# Substitutions in an antibody Fv against FliS

The target is the flagellar secretion chaperone FliS from Gammaproteobacteria.

FliS sequence: MYNKGLKAYASVGVSNQVVTADPYRVIQMLLQGALDKMAYAKGAIERKDFAAKAENLTKSVAIVNALQDALDMDVKAEVTNNLFDLYSFIIDQLTDVSVDNDITKLEETMFVLRQIKEGWDAIPVSAREEGLRMQAERQAAGA

Starting Fv, numbered sequentially along each chain: VH: QITLKESGPTLVKPTQTLTLTCTFSGFSLSAIGLNVSWIRQPPGKALEWLASILLDDFKSYNPSLKSRLTVTKDTSKNQVVLTMTNMDPVDTATYYCARKVSPSRFYWGQGTLVTVSS VL: DIQMTQSPSSLSTSVGDRVTITCRASQDINKRLAWYQQKPGKAPKLLIYDASTLESGVASRFSGSGSGTDFTFTISSLQPEDVATYFCQQQRRFKLTFGQGTKLEIK

A model of the two together, with the target as the first chain:
Amino acid sequence: MYNKGLKAYASVGVSNQVVTADPYRVIQMLLQGALDKMAYAKGAIERKDFAAKAENLTKSVAIVNALQDALDMDVKAEVTNNLFDLYSFIIDQLTDVSVDNDITKLEETMFVLRQIKEGWDAIPVSAREEGLRMQAERQAAGA
Amino acid sequence: QITLKESGPTLVKPTQTLTLTCTFSGFSLSAIGLNVSWIRQPPGKALEWLASILLDDFKSYNPSLKSRLTVTKDTSKNQVVLTMTNMDPVDTATYYCARKVSPSRFYWGQGTLVTVSS
Amino acid sequence: DIQMTQSPSSLSTSVGDRVTITCRASQDINKRLAWYQQKPGKAPKLLIYDASTLESGVASRFSGSGSGTDFTFTISSLQPEDVATYFCQQQRRFKLTFGQGTKLEIK
């Protein structure tokens, strides 16, 4: 079930390579941005505007690559590995859509990413504050 | 400890359907996340990816073989099943299942040789 | 899809020699590359993952390097038990692709 991936992602911390005052909001914006580009690409396919499709799919893939690179691989290895695989799957599906214009495949891909975003959005504020505190401690110890 | 074992027929006639089963021990398929791949190797040749299953619903197939392949999961038996239709002598190979455990690490089964001959 | 081009296809050399095998990816795969050893009748054995990380229990004479598209596998001093076929595998994409293999023999 998709629900297992959601719970797993909700427990994943943000990589210390994502340097910002609010790394949880940055990940939320990236997830939404990727979904927006996929929706624009869907509309472009329906209109047969293949230049707009290519532009929006390329941008979506770049965003999903960034999301994958932001995973903190030191946190719960199995959970983080599953999210890594989900992002790899999404990228491969988007690449196939750029060739075959399969709207059903695009819609399934958007559904997977939407489930990941819902899990991320549901992280309680207390858990976010705890994660930021632990990240600050790691940076101070390792810097 | 996770182990994988492929099982199925070792001899298949041309045009028949091959069904291979990958059985897991030490890990439940109902657990979070599952990336299982089927890979084959013709004698003396390179490895060829056939199919993968991610979670319950997401499957991906080698495009050149997609019309002949089906991969499914049976959580009650802790199994992943590959079906390949219309077998031909060129499909003679050792068939492996493999489970991804990190971005670059797979656990492989021992493999099963399938010979396709009249 | 990402093609992996491996060279050489075969290599015959002496015990104690340094062995070098290369893989080139058709697209940037960052460091998402693994090296395997395979002996006849056996499943592939993982030696190196993430391009350069040695798998637990693997001898230190094995090493890997590279990122992006060009990768190198090295055996610093060939041993008799290293006779096998070696190949690379990319894992940046969900659809797996493999090098065609390098058959390593001892003179």

All structures here are computed, and the binding outcomes are predictions drawn from them, not measurements.

## Step 1: VH I32L

Predicted affinity decreases with VH I32L. The isoleucine, in CDR-H1, only grazes FliS E78, and the leucine variant cannot be placed reliably on the target. So faint a contact does not explain the drop. The starting Fv remains the template.

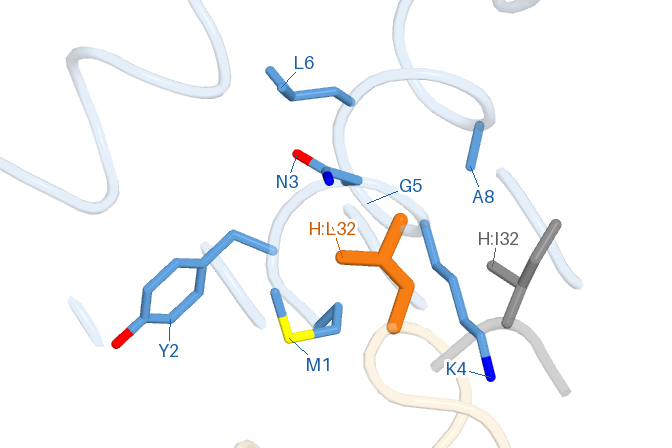
VH I32L overlaid on the template's pose near FliS M1, Y2 and N3, with the old side chain gray, the new one orange and FliS residues blue. The close-ups each come from a single predicted structure, whose polar contacts are dashed; the text follows the consensus of the predictions, so the two can differ.

## Step 2: VH V101T and VL R93S

Together, VH V101T and VL R93S are expected to hurt binding, and neither is kept. VH V101 in CDR-H3 merely brushes FliS N81, whereas VL R93 in CDR-L3 lies against FliS I91 and D92, forming a salt bridge to D92 and a hydrogen bond to T95. The variant's pose is uncertain. Losing the long, charged arginine is a plausible cause, though the substitutions are not separated.

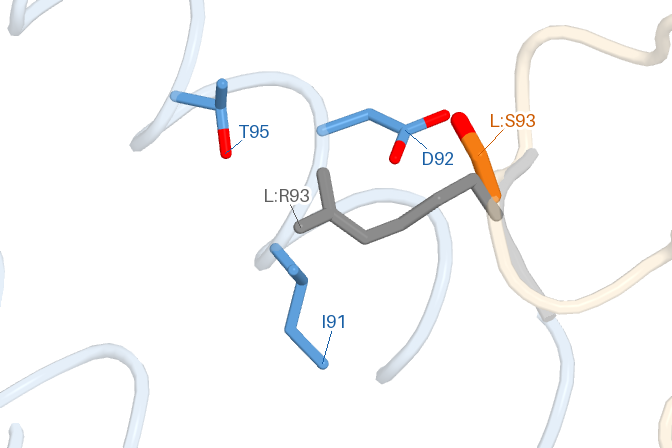
VL R93S overlaid on the template's pose, beside FliS I91, D92 and T95.

## Step 3: VH G33Y, L55V and K100H

With VH G33Y, L55V and K100H, computed binding goes down sharply, so the template stands. Beforehand, VH G33 skims FliS N82, VH L55 rests on FliS L86, and VH K100 forms a salt bridge with FliS D85. No dependable pose emerges afterward. Histidine, shorter and mostly neutral, probably cannot keep that bridge, but the other substitutions may also contribute.

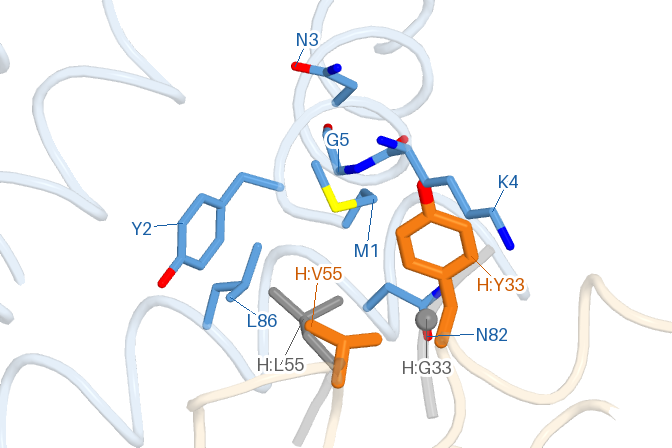
VH G33Y and L55V superimposed on the template's pose, with FliS residues including N82 and L86.

## Step 4: VL R32Y

VL R32Y is predicted to strengthen binding. Both side chains at this CDR-L1 position press against FliS F84, and tyrosine's ring may be the better partner for that nonpolar aromatic group. The gain comes even though VL R92 loses its hydrogen bond to FliS N65. This variant becomes the template.

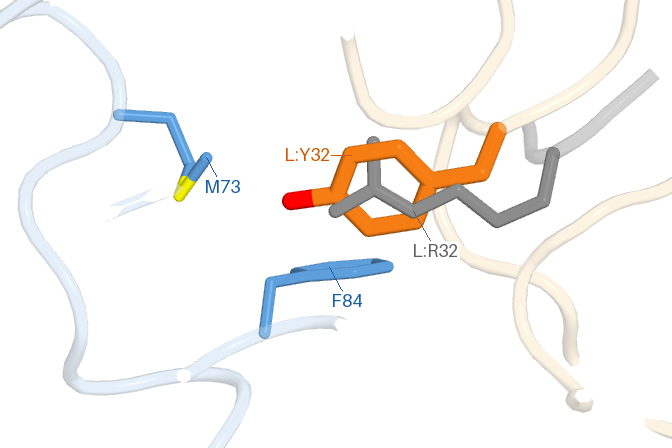
VL R32Y beside FliS M73 and F84.

## Step 5: VH F58Y and VL F94Q

The pair VH F58Y and VL F94Q ranks far lower and is set aside. In the template, VH F58 in CDR-H2 covers FliS L86, F89 and V112. VL F94 in CDR-L3 meets FliS S88, F89 and D92, with a backbone hydrogen bond to D92. Both neighbors of FliS F89 become more polar at once, but without a trustworthy pose the cause stays open.

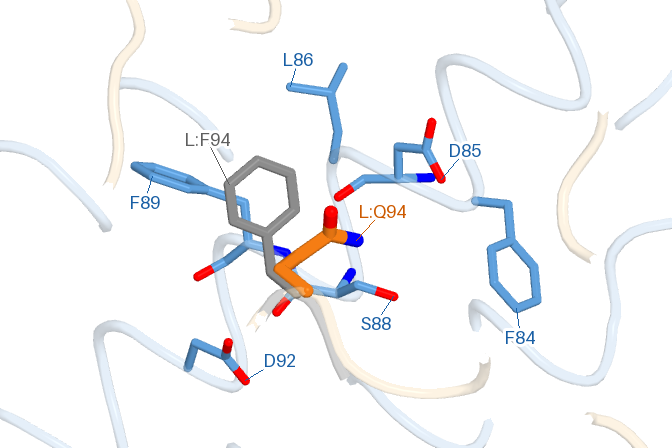
VL F94Q laid onto the template's pose, near FliS S88, F89 and D92.

## Step 6: VL F94H

VL F94H alone greatly decreases predicted affinity and is dropped. The model cannot settle on a pose, so it is unclear whether the contacts with FliS S88, F89 and D92 survive. Histidine's rigid, polar ring seems a poor fit in this template, which need not hold for every polar side chain.

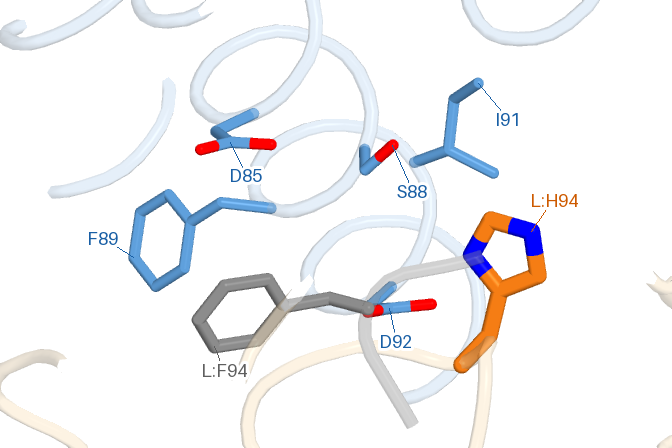
VL F94H among FliS D85, S88, F89, I91 and D92.

## Step 7: VH I32S and F58Y

Combining VH I32S with VH F58Y is expected to hurt binding badly, and the template is unchanged. VH I32 lightly touches FliS E78 and N82, while VH F58 sits on the hydrophobic patch of FliS L86, F89 and V112. The new contacts cannot be assigned. VH F58Y also appears in step 5, but neither step isolates it.

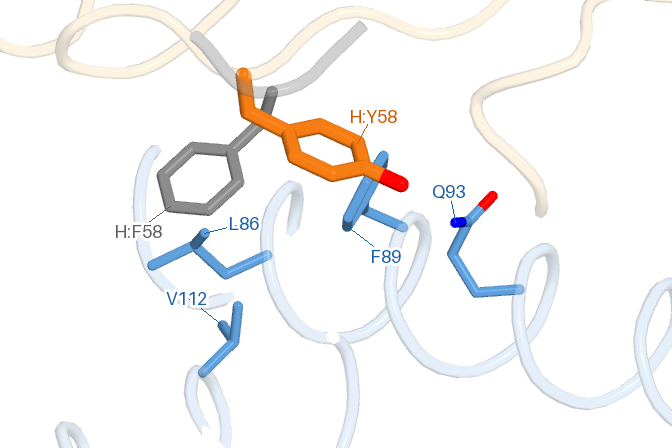
VH F58Y overlaid on the template's pose, with FliS L86, F89, Q93 and V112.

## Step 8: VL R92K and F94Q

When VL R92K accompanies VL F94Q, computed binding goes up. Like the arginine, VL K92 makes a salt bridge to FliS D69 and a backbone hydrogen bond to S88, but it also hydrogen bonds to FliS N65 and Q68. VL Q94 keeps its contact with FliS S88 and its backbone bond to D92 while leaving F89, which VH L54 now touches.

The contrast with step 5 suggests that the effect of glutamine depends on its companions, and lysine's added bonds may offset the lost ring. Both substitutions enter the template.

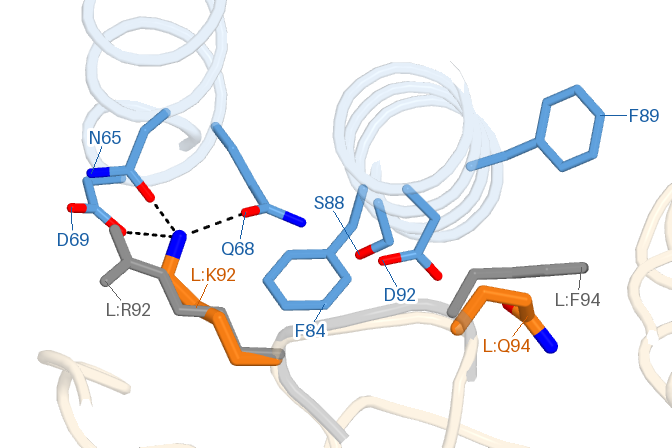
VL R92K and F94Q with FliS N65, Q68, D69, S88, F89 and D92.

## Step 9: VH I32S

On its own, VH I32S is predicted to weaken binding greatly and is not kept. Isoleucine grazes FliS E78 and N82, whereas serine makes no lasting contact. The pose shifts, and VH L55 and K100 lose their packing against FliS L86 and D85, respectively. Since leucine also ranks lower, isoleucine's particular shape may support the loop. This substitution could account for step 7.

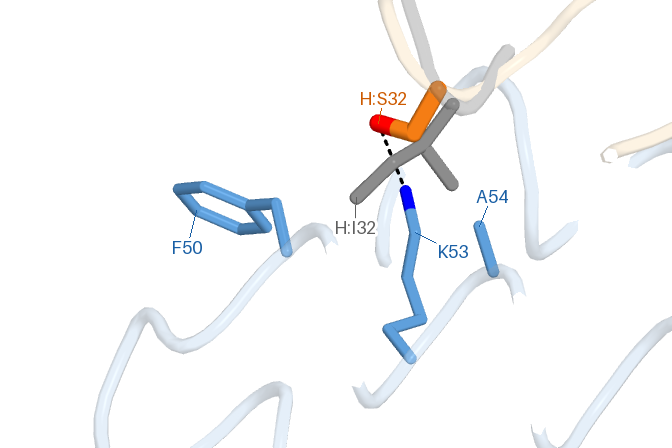
VH I32S with the old binder laid onto the new pose, near FliS F50, K53 and A54.

## Step 10: VL K92N, R93L and Q94V

Predicted affinity falls steeply with VL K92N, R93L and Q94V, so the template stays. Two salt bridges are at stake, from VL K92 to FliS D69 and from VL R93 to FliS D92, along with the contact between VL Q94 and FliS S88. The variant has no reliable pose, but removing two positive charges opposite an acidic surface is a likely cost.

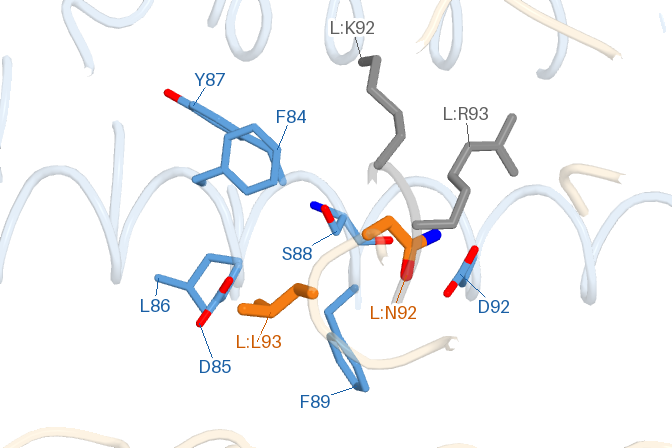
VL K92N and R93L superimposed on the template's pose, near FliS F84, S88 and D92.

## Step 11: VH G33D

VH G33D leaves computed binding about level. Glycine scarcely reaches FliS E78 and N82, while aspartate lies against E78, bringing like charges together. Meanwhile, VH I32 gains a backbone hydrogen bond to FliS N82. The added contacts and the repulsion may cancel, and the template keeps its glycine.

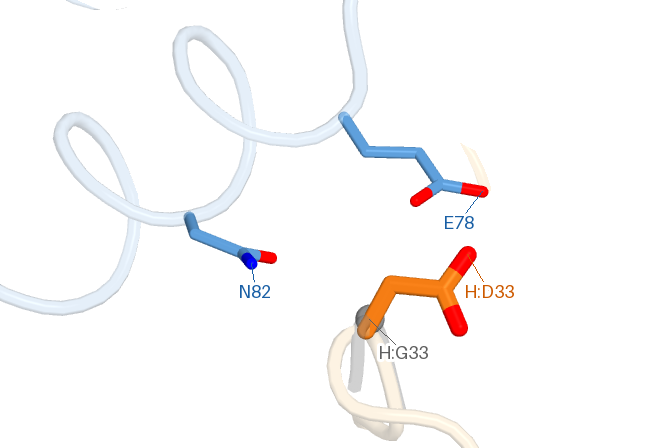
VH G33D beside FliS E78 and N82.

## Step 12: VL K92Y

VL K92Y ranks lower than the template. Tyrosine keeps the backbone bond to FliS S88 and leans on F84, but gives up the salt bridge to D69 and the hydrogen bonds to N65 and Q68. VL R93 takes over bonding to the latter two, which points to the missing charge pair as a probable cost. Lysine stays.

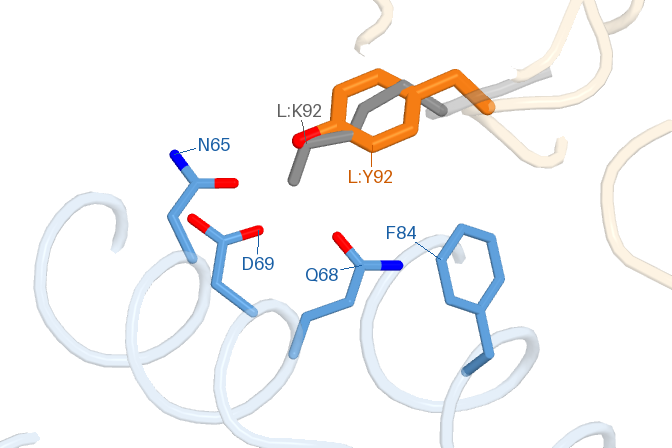
VL K92Y with FliS N65, Q68, D69 and F84.

## Step 13: VL Q91H, R93Y and K95R

The trio VL Q91H, R93Y and K95R is expected to hurt binding severely and is discarded. In the template, VL Q91 just reaches FliS F84, and VL R93 and K95 form salt bridges with FliS D92 and D96, respectively. The variant cannot be positioned with confidence. Three bulkier side chains and one less charge may disturb the fit of CDR-L3.

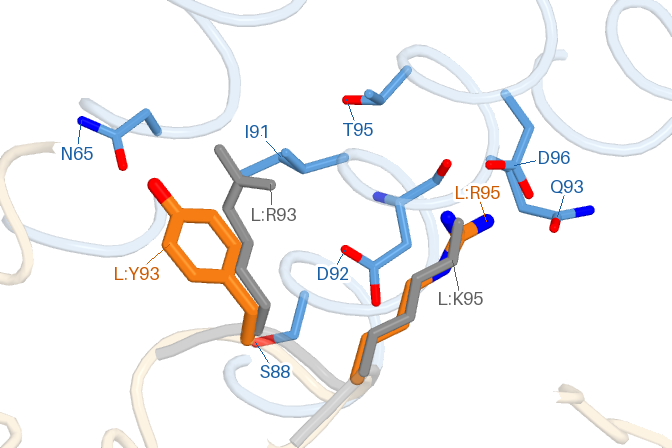
VL R93Y and K95R laid onto the template's pose, near FliS I91, D92, T95 and D96.

## Step 14: VH D56K, VH F58Y and VL Q91S

With VH D56K, VH F58Y and VL Q91S, predicted affinity increases, and all three join the template. VH position 56 makes no steady contact before or after, VH Y58 covers the same FliS L86, F89 and V112, and VL S91 still only brushes FliS F84. Elsewhere, VL K92 gains a backbone hydrogen bond to FliS Q68.

The substituted residues' own contacts do not explain the gain. A more positive binder may suit this acidic site, or serine may let CDR-L3 settle, but no single substitution can be credited.

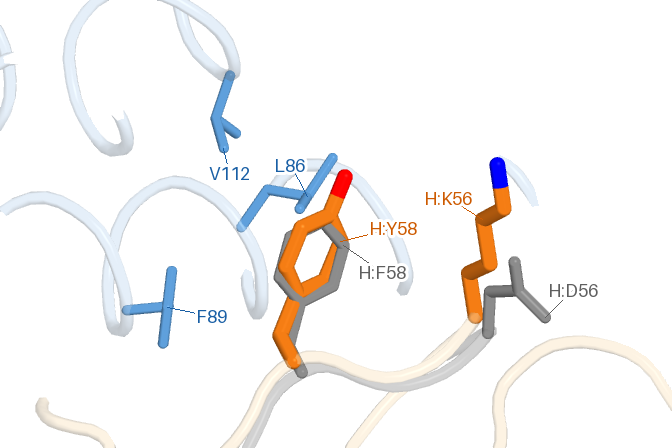
VH F58Y and D56K with FliS L86, F89 and V112.

## Step 15: VH N35E, VL N30L and VL R93H

Computed binding drops heavily under VH N35E, VL N30L and VL R93H, so none is retained. Originally, VH N35 hydrogen bonds to FliS D85, VL N30 does so to FliS D69, and VL R93 rests on FliS I91. The new pose is unresolved. Glutamate may repel FliS D85, and leucine's side chain cannot hydrogen bond, so several losses could add up.

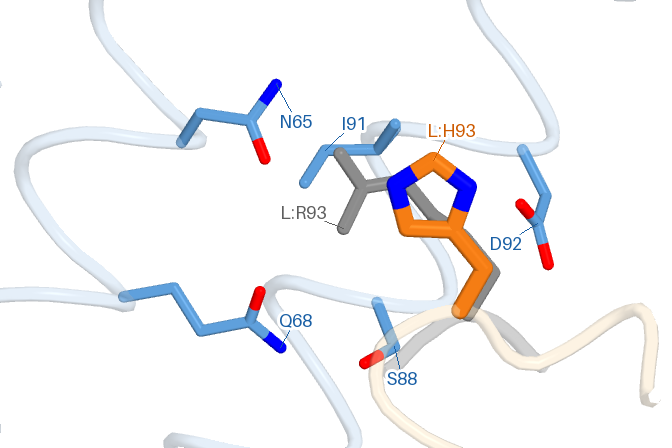
VL R93H near FliS N65, Q68, S88, I91 and D92.

## Step 16: VH V101K and VL N30R

VH V101K with VL N30R ranks about the same as the template, which is retained. Valine and lysine alike hardly touch FliS N81. VL R30 replaces asparagine's hydrogen bond to FliS D69 with a salt bridge, close packing and a bond to that residue's backbone. The cost of desolvating and ordering an arginine may absorb the benefit.

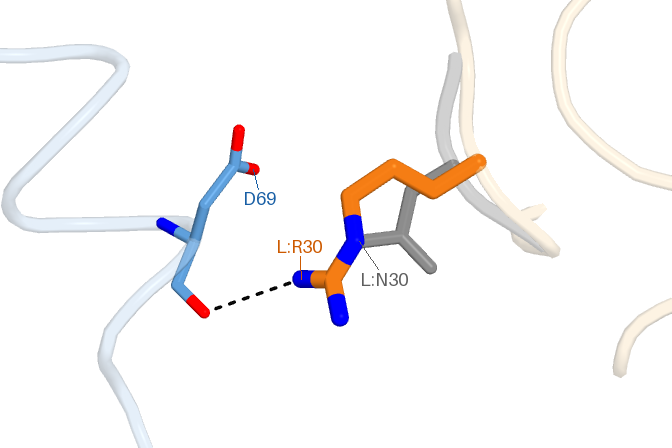
VL N30R beside FliS D69.

## The resulting design

The template from step 14 is the best overall and ranks far above the start in predicted binding. It carries VH D56K and F58Y, plus VL R32Y, Q91S, R92K and F94Q.

Final Fv: VH: QITLKESGPTLVKPTQTLTLTCTFSGFSLSAIGLNVSWIRQPPGKALEWLASILLKDYKSYNPSLKSRLTVTKDTSKNQVVLTMTNMDPVDTATYYCARKVSPSRFYWGQGTLVTVSS VL: DIQMTQSPSSLSTSVGDRVTITCRASQDINKYLAWYQQKPGKAPKLLIYDASTLESGVASRFSGSGSGTDFTFTISSLQPEDVATYFCQQSKRQKLTFGQGTKLEIK

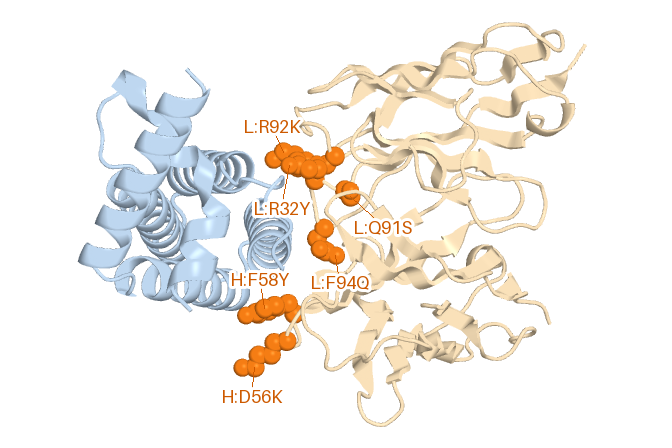
The whole final complex, with FliS pale blue, the Fv pale orange and side chains that differ from the start as orange spheres.

## What FliS wants from a binder

The predictions favor positive charges and hydrogen bond donors facing this largely helical, acidic site. Lysine at VL 92 engages FliS N65, Q68 and D69, with VL N30 also bonding to D69. VH K100 and N35 meet FliS D85, and VL Q94 and K95 hold FliS D92 through backbone hydrogen bonds.

The nonpolar patches call for aromatic or aliphatic partners. VL Y32 and VH P103 cover FliS F84, while VH L54, L55 and Y58 share FliS L86, F89 and V112. The long side chain of VL R93 lies on FliS I91. Of the retained substitutions, only VL R32Y shows its predicted benefit in isolation.

The predictions disfavor leucine or serine at VH 32, tyrosine at VL 92 and histidine at VL 94. They also caution against replacing VH N35, VH K100 or VL R93, although that evidence comes only from combined substitutions.